Mutating a minibinder against the ribonuclease VapC

The target was a VapC ribonuclease from an unclassified Microbacterium, a member of a family best known as the toxins of bacterial toxin–antitoxin systems.

Target sequence: MIVIDVNVLVAAFRQDHPHHEIAHTWLGQALGGFDDVVIPDAVWTGFLRIVTLRGAFAVPSTLDEASDFIRVVVAAPAYLTAAPFTESATRLVALCQESDSTGNLVPDAYIASVALGYDCPVATFDRDFRRFDGVRVVTPST

The site on the target consisted of two helical stretches and the loops that follow them. One ran from His24 through Leu27, Gly28 and Leu31 to Gly32, then into a loop holding Gly33 and Phe34. The other ran from Phe69 through Val72, Val73 and Ala75 into a loop holding Ala76 and Pro77. The binder was a 63-residue miniprotein with four helices.

Starting binder sequence: SRRFLEANGELILDLLDGREERAEEKIRELLEEARSDEERRWLERLVERFPEFREIYEEFVSR

Predicted starting complex, target first:
């Protein structure tokens, strides 16, 4: 089981991303495997915002292009629809307090809280995930 | 099997890249090569979630 960070999905989707080939291959293998792949709804919200945002990439992605990608990912057999954790808001705040995570770090704290709830690693290119005590990090690689 | 897992990954990549004809070829190969319950269940879940492949699956199981 593994939780996927926004930056892995963005890299796998955008051919012009520096990590595209690594993330694309890695995500295909993860979704083709027998271990569950968890992508929380907040990660999808972040993905859609980033790939359609003017200035993030030379040409913003269309909603149709993003929809086609999402459809394949959520239909993959390894894809697990995450269930809400009891007291998830309280757990998130506690994790933010323990790691001194505010502002732009709160989405990372949320993803970390989901990974702790499932007792599984986070797949990410962002080494700052190591700030969350007890969170294991997997960096996509060949 | 390792070959099955590699072909699964390639199938997902073909779907992500919109290579529909290659994806259909890989599904036919995986249906012939599946040996374990885990491998068969992976394909069953795929067919449930991709109705476009239902006819291929139904043709195979009727053989």
């Amino acid at each position: 089981m593994i939780v996927i960070d926004v930056n892995v999905l963005v890299a796998a989707f955008r051919q012009d991303h520096p990590h595209h080939e690594i993330a694309h291959t890695w995500l295909g293998q993860a979704l083709g495997g027998f271990d569950d792949v968890v992508i929380p709804d907040a990660v999808w919200t972040g993905f859609l915002r980033i790939v359609t945002l003017r200035g993030a990439f030379a040409v913003p992605s269309t909603l149709d292009e993003a929809s086609d990608f999402i459809r394949v990912v959520v239909a993959a057999p390894a894809y697990l629809t995450a269930a809400p954790f009891t007291e998830s808001a309280t757990r998130l705040v506690a994790l933010c307090q323990e790691s001194d995570s505010t502002g732009n770090l709160v989405p990372d704290a949320y993803i970390a809280s989901v990974a702790l709830g499932y007792d599984c690693p986070v797949a990410t290119f962002d080494r700052d995930f190591r700030r969350f005590d007890g969170v294991r990090v997997v960096t996509p690689s060949t | 099997s390792r070959r099955f897992l590699e072909a699964n990954g390639e199938l997902i990549l073909d779907l992500l890249d919109g290579r529909e004809e290659r994806a259909e070829e890989k599904i036919r190969e995986l249906l012939e090569e599946a040996r374990s319950d885990e491998e068969r269940r992976w394909l069953e879940r795929l067919v449930e979630r991709f109705p476009e492949f239902r006819e291929i699956y139904e043709e195979f199981v009727s053989r």

In the starting design, the binder's first helix lay along the target, with Phe4 and Leu5 against target Phe34, Ile12, Leu13, Leu15 and Leu16 over the helical stretches, and Asn8 and Asp17 making hydrogen bonds. Its third helix met the target's loops through Glu38, Trp42, Arg45, Leu46 and Arg49, while Phe50 and Glu52 sat by target Arg71.

Nothing was measured in a laboratory: every structure and every effect described here was computed. Each trial introduced mutations into the parent, meaning the best design up to that point, and was compared with it. All mutations were in the binder.

Trial 1 made Asp17Glu/Glu52Arg, and the predicted effect was negative. On the first helix, Asp17 had hydrogen-bonded to target His24; the longer glutamate kept that bond and also leaned on the histidine. On the fourth helix, Glu52 had formed a salt bridge with target Arg71, whereas Arg52 found no lasting partner. Putting a positive charge near another arginine may have been unfavorable, but a paired change could not show which mutation was responsible. The starting design remained the parent.

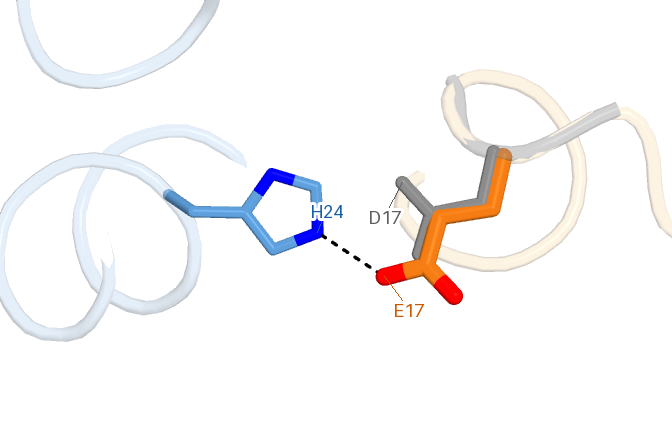
Asp17Glu beside target His24, with the old side chain in gray, the new one in orange and the target's residues in blue. In every panel, a dashed line is a polar contact in that particular model; the text counts only contacts that most of the models share.

With Leu13Ile/Leu16Phe in trial 2, predicted binding was essentially unchanged. Both positions lie on the first helix. Leu13 had touched target His24, Thr25 and Gly28, and isoleucine kept only Thr25 and Gly28. Leu16 had rested against target Phe69 and Val72, and the larger phenylalanine reached His24, Leu27 and Val73 as well. This hydrophobic patch appeared to have room for an aromatic ring, yet the wider contact brought the pair no net gain, and neither mutation was kept.

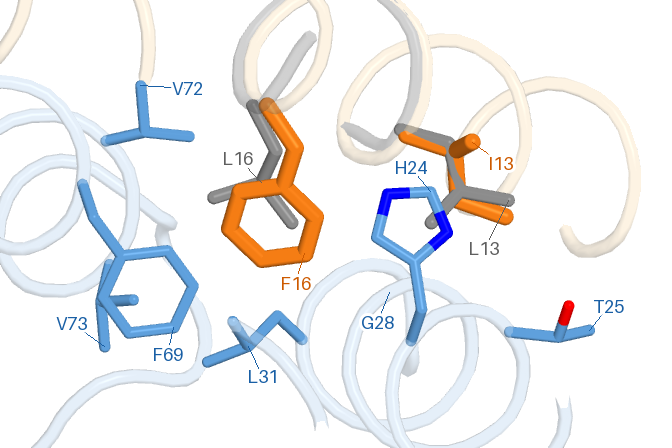
Leu16Phe and Leu13Ile among target His24, Thr25, Gly28, Leu31, Phe69, Val72 and Val73.

In trial 3, Ile12Met/Glu38Arg was predicted to boost binding. Met12, in the middle of the first helix, lay against target Gly28, Leu31 and Ala76, just as isoleucine had. Arg38, on the third helix, took over the glutamate's contact with target Phe34. The unchanged partners left the gain unexplained. Flexible, unbranched methionine may have fitted the surface more closely, and arginine can stack against an aromatic ring, but neither mutation was tested alone. Both went into the new parent.

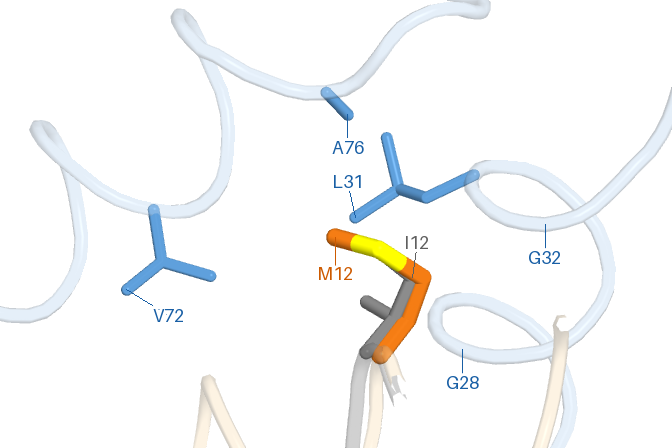
Ile12Met with target Gly28, Leu31, Gly32, Val72 and Ala76.

Trial 4 introduced Leu13Gly alone, and the design was more likely to bind, by the model. In the parent, Leu13 had lain against target His24 and Gly28; glycine only grazed them. Meanwhile binder Leu16 gained contact with target Leu27 and Leu31, although binder Trp42 lost its hydrogen bond to the backbone of target Gly33. Glycine usually destabilizes a helix, but here removing the side chain may have let the first helix settle closer to the target and seat Leu16 more deeply. The mutation was carried forward.

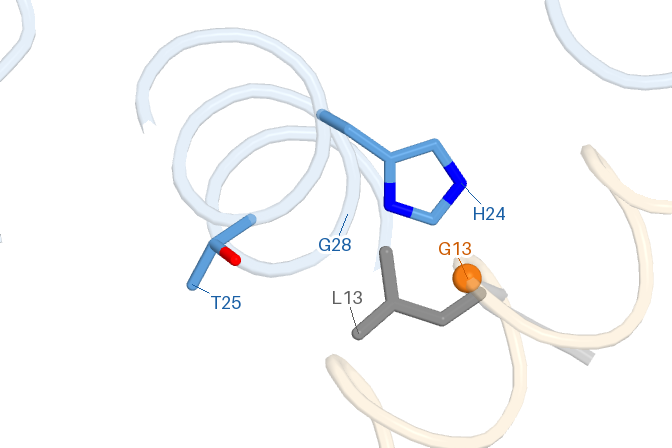
Leu13Gly facing target His24, Thr25 and Gly28.

Phe50Ile/Glu52Leu, in trial 5, was predicted to be tolerated, with no real gain. Phe50, in the loop after the third helix, had covered target Val72 and Ala75, while the smaller isoleucine reached only Ala75. Leu52 gave up the salt bridge to target Arg71. Elsewhere, binder Trp42 recovered its bond to target Gly33, and binder Leu16 slipped away from target Leu27 and Leu31. The even result suggested that the salt bridge was dispensable. The parent stayed as it was.

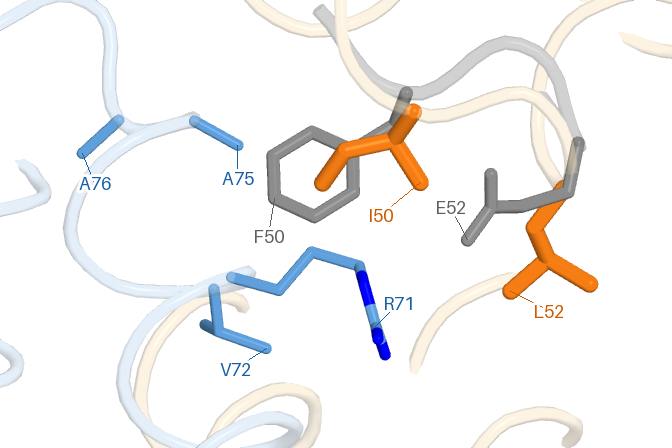
Phe50Ile and Glu52Leu near target Arg71, Val72, Ala75 and Ala76.

Trial 6 made Asp17Gly, which reduced predicted binding. Asp17 had both hydrogen-bonded to target His24 and rested against it, and glycine hardly reached that residue. The backbone of binder Gly13 bonded to His24 instead, and binder Phe50 picked up target Arg71, but these did not compensate. As a single mutation, this showed that the aspartate mattered to the model, probably as a polar partner for the histidine, though another glycine may also have loosened the helix. Asp17 was retained.

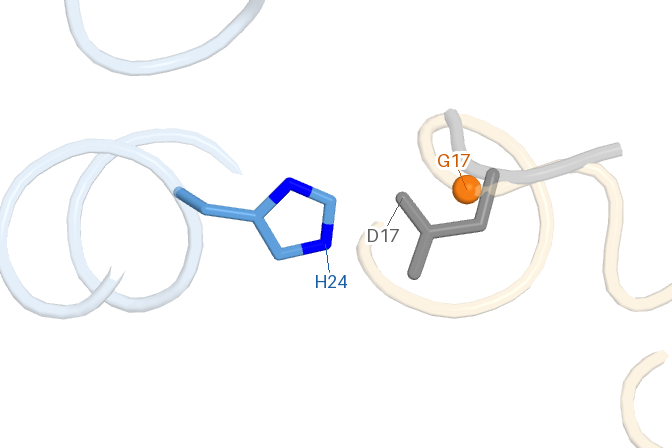
Asp17Gly next to target His24.

For Leu30Ile/Glu39Asp in trial 7, the predicted effect was positive. Position 30, on the second helix, had no stable contact with the target before or after, and position 39, on the third, only brushed target Phe34 with either acid. The differences appeared elsewhere: binder Trp42 gained hydrogen bonds to the backbone of target Gly32 and Gly33, and binder Arg49 gained one to the backbone of target Ala75. A small shift in how the third helix sat could account for this, although it could not be traced to either mutation. This design became the parent.

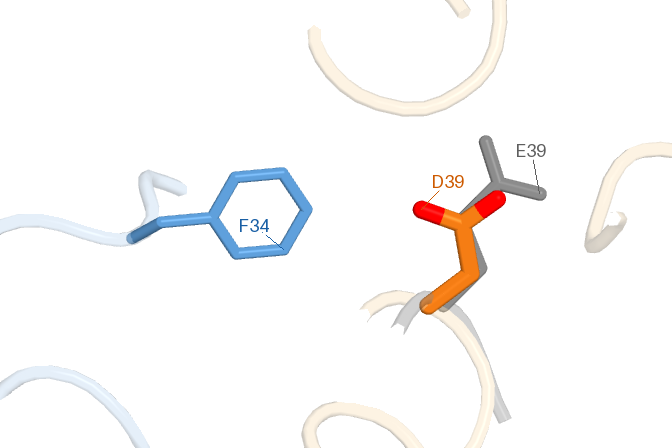
Glu39Asp near target Phe34.

Trial 8 combined Asp14Leu/Arg40Leu and left predicted binding about where it had been. Neither position 14 on the first helix nor position 40 on the third engaged the target, whether charged or hydrophobic. A leucine generally helps an interface only when it has a surface to bury itself against. The pair was not kept.

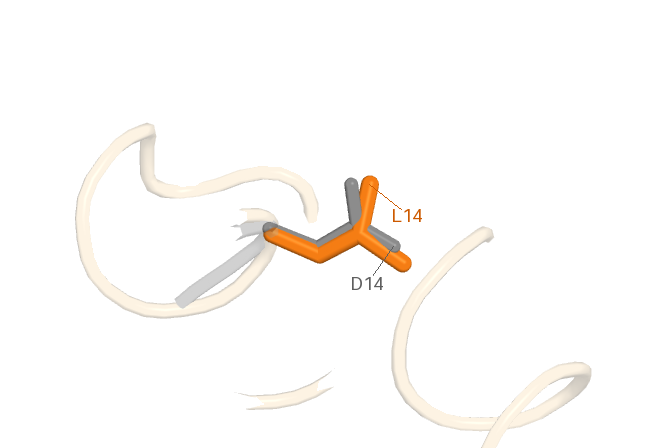
Asp14Leu, with no target residue close enough to be drawn.

The predicted effect of Glu10Gln/Val61Arg, in trial 9, was neutral. These mutations removed a negative charge from the first helix and added a positive one to the fourth, and none of the side chains, old or new, had a persistent target contact. The model seemed indifferent to this shift in charge, and the parent stood.

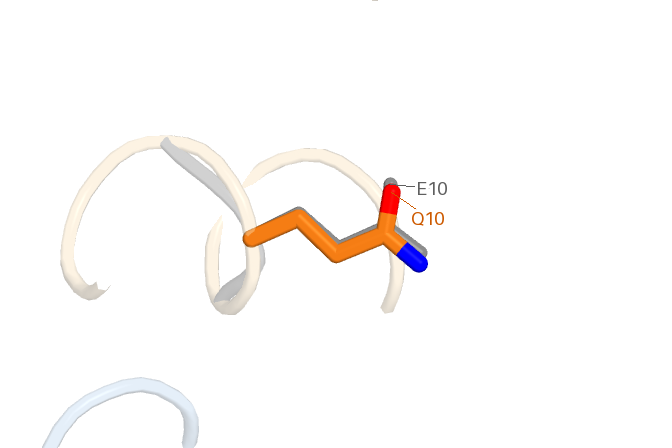
Glu10Gln, with no target residue within drawing range.

In trial 10, Asp37Glu/Glu58Asp made the design neither more nor less likely to bind, by the model. Both exchanges, on the third and fourth helices, preserved the charge and altered only the length of a side chain that did not engage the target. They were set aside.

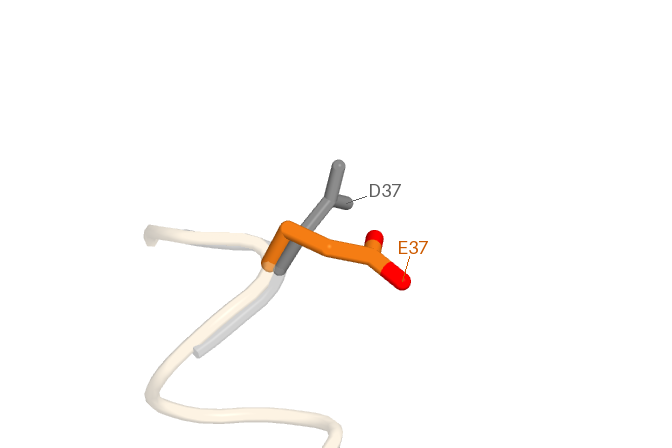
Asp37Glu, with no target residue near enough to show.

Trial 11 tested Glu20Val, and predicted binding was again largely unchanged. Position 20, on the second helix, held no steady contact with the target as either residue. Valine is less suited to a helix than glutamate, but no clear cost appeared here. The parent kept Glu20.

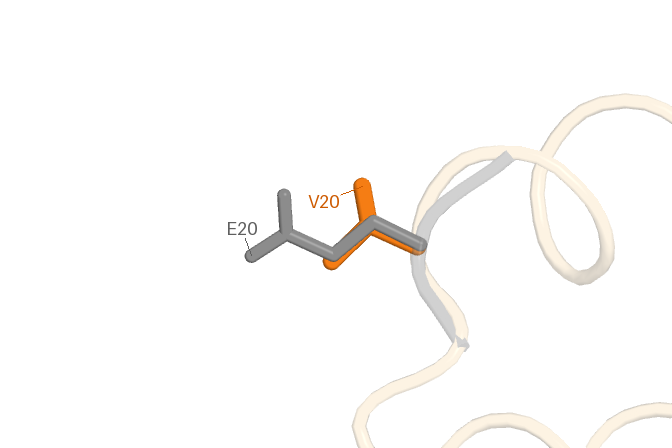
Glu20Val, without any nearby target residue to draw.

Trp42Tyr/Phe50Tyr, in trial 12, was predicted to diminish binding. Trp42, on the third helix, had nestled against target Gly32, Phe34 and Pro77 while hydrogen-bonding to the backbone of Gly32 and Gly33. Tyrosine kept the packing but lost the bonds. Tyr50 traded packing on target Val72 for Ala76 and bonded to the backbone of both, while binder Met12 lost touch with Ala76. Tryptophan's ring NH may have been placed to meet the glycine-rich turn in a way that tyrosine's hydroxyl was not, but Tyr50 could also have crowded Met12. Both mutations were dropped.

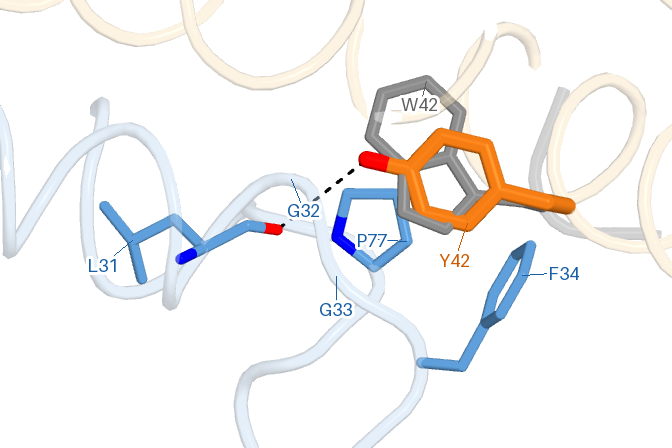
Trp42Tyr with target Leu31, Gly32, Gly33, Phe34 and Pro77.

Trial 13 made Met12Tyr/Trp42Leu, and the design was less likely to bind, by the model. Tyr12 kept methionine's partners and added target Gly32. Leu42, smaller than tryptophan and unable to hydrogen-bond through its side chain, held on to target Phe34 alone. Binder Arg49 gained target Pro77, but binder Phe4, Leu46 and Phe50 lost target Phe34, Pro77 and Val72, respectively. The result fitted the idea that Trp42 anchored the binder between the target's loops, although the bulk of Tyr12 might have contributed. The parent was retained.

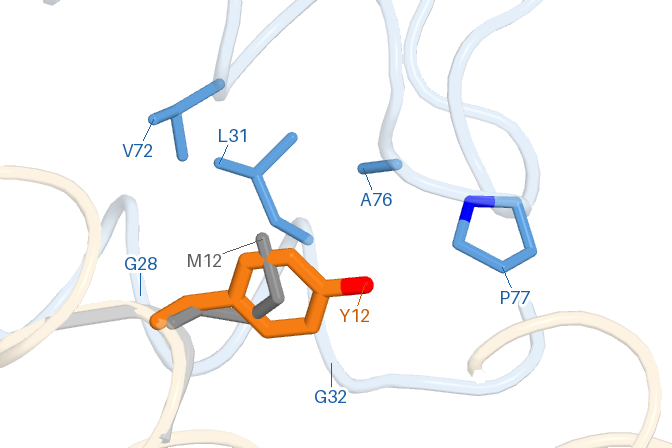
Met12Tyr among target Gly28, Leu31, Gly32, Val72, Ala76 and Pro77.

With Leu16Val/Leu46Tyr in trial 14, predicted binding was sharply reduced. Leu16 had spanned target Leu27, Leu31, Phe69 and Val72, while the shorter valine reached only Phe69. Tyr46, on the third helix, lay against target Pro77 as leucine had, but its surroundings changed. Binder Trp42 lost its bond to target Gly33 and packed against Gly33 and Ala78, binder Asn8 lost its bond to target Gly32, and binder Leu15 left target Val72. Either an underfilled patch or an overfilled one could have been the cause, and neither mutation was kept.

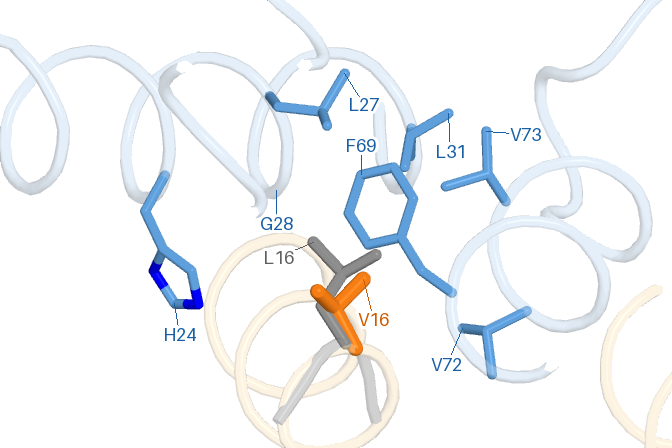
Leu16Val facing target His24, Leu27, Gly28, Leu31, Phe69, Val72 and Val73.

Trial 15 took Leu46Tyr by itself, and the predicted effect was strongly negative. Tyrosine again touched target Pro77, and the same disturbance followed: binder Asn8 and Trp42 lost their bonds to the backbone of target Gly32 and Gly33, respectively, and Trp42 shifted toward target Ala78. Binder Leu16 also lost target Leu27. The larger ring probably displaced Trp42, one helical turn away. Leu46Tyr was thus enough to cause a large loss, leaving the cost of Leu16Val unknown. The parent kept Leu46.

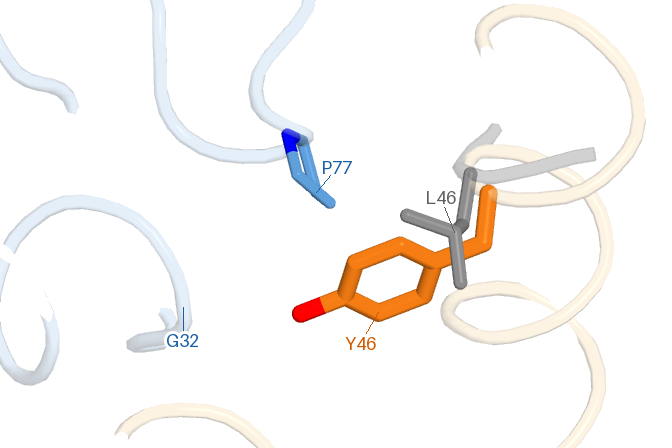
Leu46Tyr beside target Gly32 and Pro77.

In trial 16, Arg38Glu/Glu52Gln was predicted to be tolerated, without improving on the parent. Glu38 rested against target Phe34 as arginine had, so either charge seemed acceptable there. Glu52 no longer had a steady target contact in this parent, and glutamine made none. Restoring Glu38 at no clear cost hinted that Met12 had supplied the gain in trial 3, though it did not prove this. The pair was not adopted.

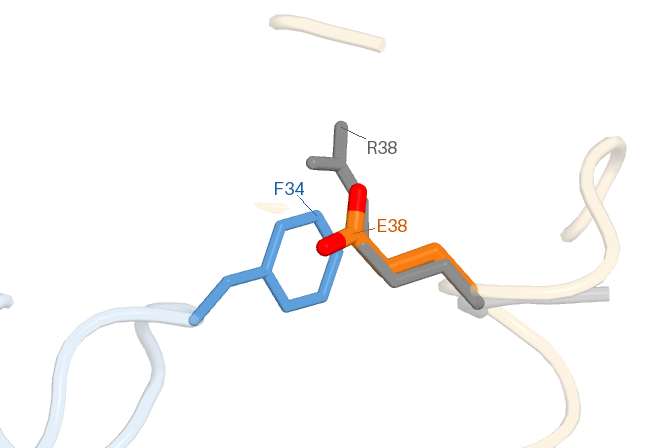
Arg38Glu against target Phe34.

Asp17Glu/Arg38Phe, in trial 17, was predicted to be severely damaging. Glu17 preserved the aspartate's bond and packing with target His24, and Phe38 still touched target Phe34. However, binder Phe4 lost Phe34, and binder Trp42 lost its bonds to target Gly32 and Gly33. A rigid ring at position 38 may have competed for space around Phe34. Because Asp17Glu had also featured in the loss in trial 1, it remained a suspect too. The parent was unchanged.

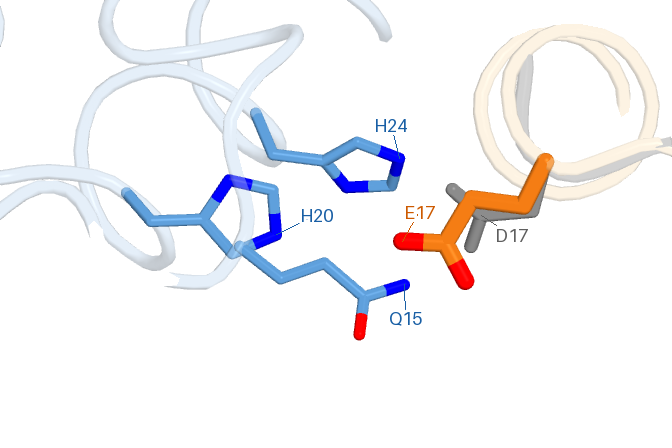
Asp17Glu with target Gln15, His20 and His24.

Trial 18 made Leu15Arg/Arg38Tyr, and the design was far less likely to bind, by the model. In the parent, Leu15 on the first helix had lain against target Val72, and Arg38 against target Phe34. The model could not place the mutant on the target with confidence, so its contacts could not be read. A charge beside a hydrophobic valine and another ring at position 38 were both plausible causes. Neither mutation was carried forward.

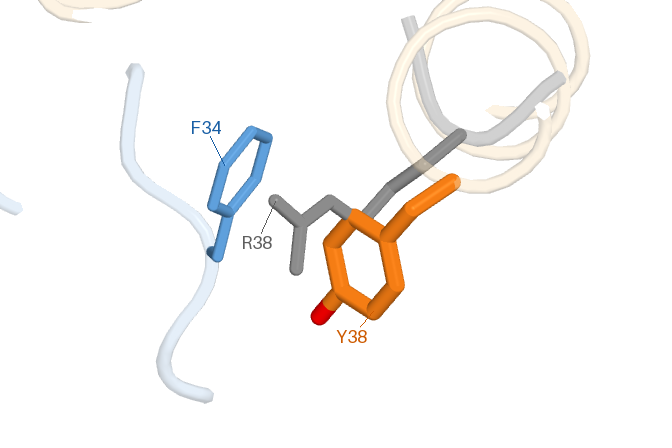
Arg38Tyr with target Phe34.

The best design overall was the one from trial 7, carrying Ile12Met/Leu13Gly/Leu30Ile/Glu38Arg/Glu39Asp. Its predicted binding was greatly improved over the start, and its interface was modelled with confidence.

Final binder sequence: SRRFLEANGELMGDLLDGREERAEEKIREILEEARSDRDRRWLERLVERFPEFREIYEEFVSR

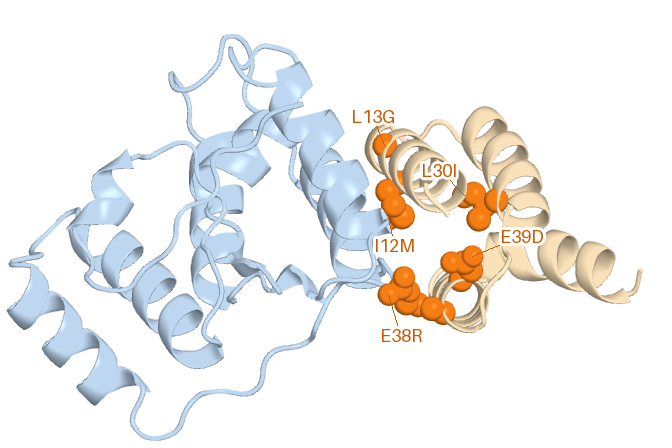
The whole final complex, with the target in pale blue, the binder in pale orange and the side chains that differ from the start as orange spheres.

For this target, the predictions favored a first helix lying close against the hydrophobic surface. That meant methionine at binder position 12 over target Gly28, Leu31 and Ala76, leucines at 15 and 16 over the patch around target Val72, and glycine at 13, whose backbone bonded to target His24 in the final model. Phenylalanine was tolerated at 16. Aspartate was the preferred partner for His24 at position 17, and Asn8 supplied a hydrogen bond to the backbone of target Gly32.

At the target's loops, the predictions favored tryptophan at binder position 42, combining broad packing with backbone hydrogen bonds, and a side chain no bulkier than leucine at 46, against target Pro77. Binder Phe4, Leu5 and a flexible, charged residue at 38 surrounded target Phe34, while binder Arg49 and Phe50 covered target Ala75. The salt bridge from position 52 appeared optional, and most changes away from the interface made little difference, the pair Leu30Ile/Glu39Asp being the exception. The clearest things to avoid were tyrosine at 46 and glycine at 17. Paired mutations also argued, less directly, against replacing Trp42, lengthening Asp17, placing a charge at 15 or putting an aromatic ring at 38.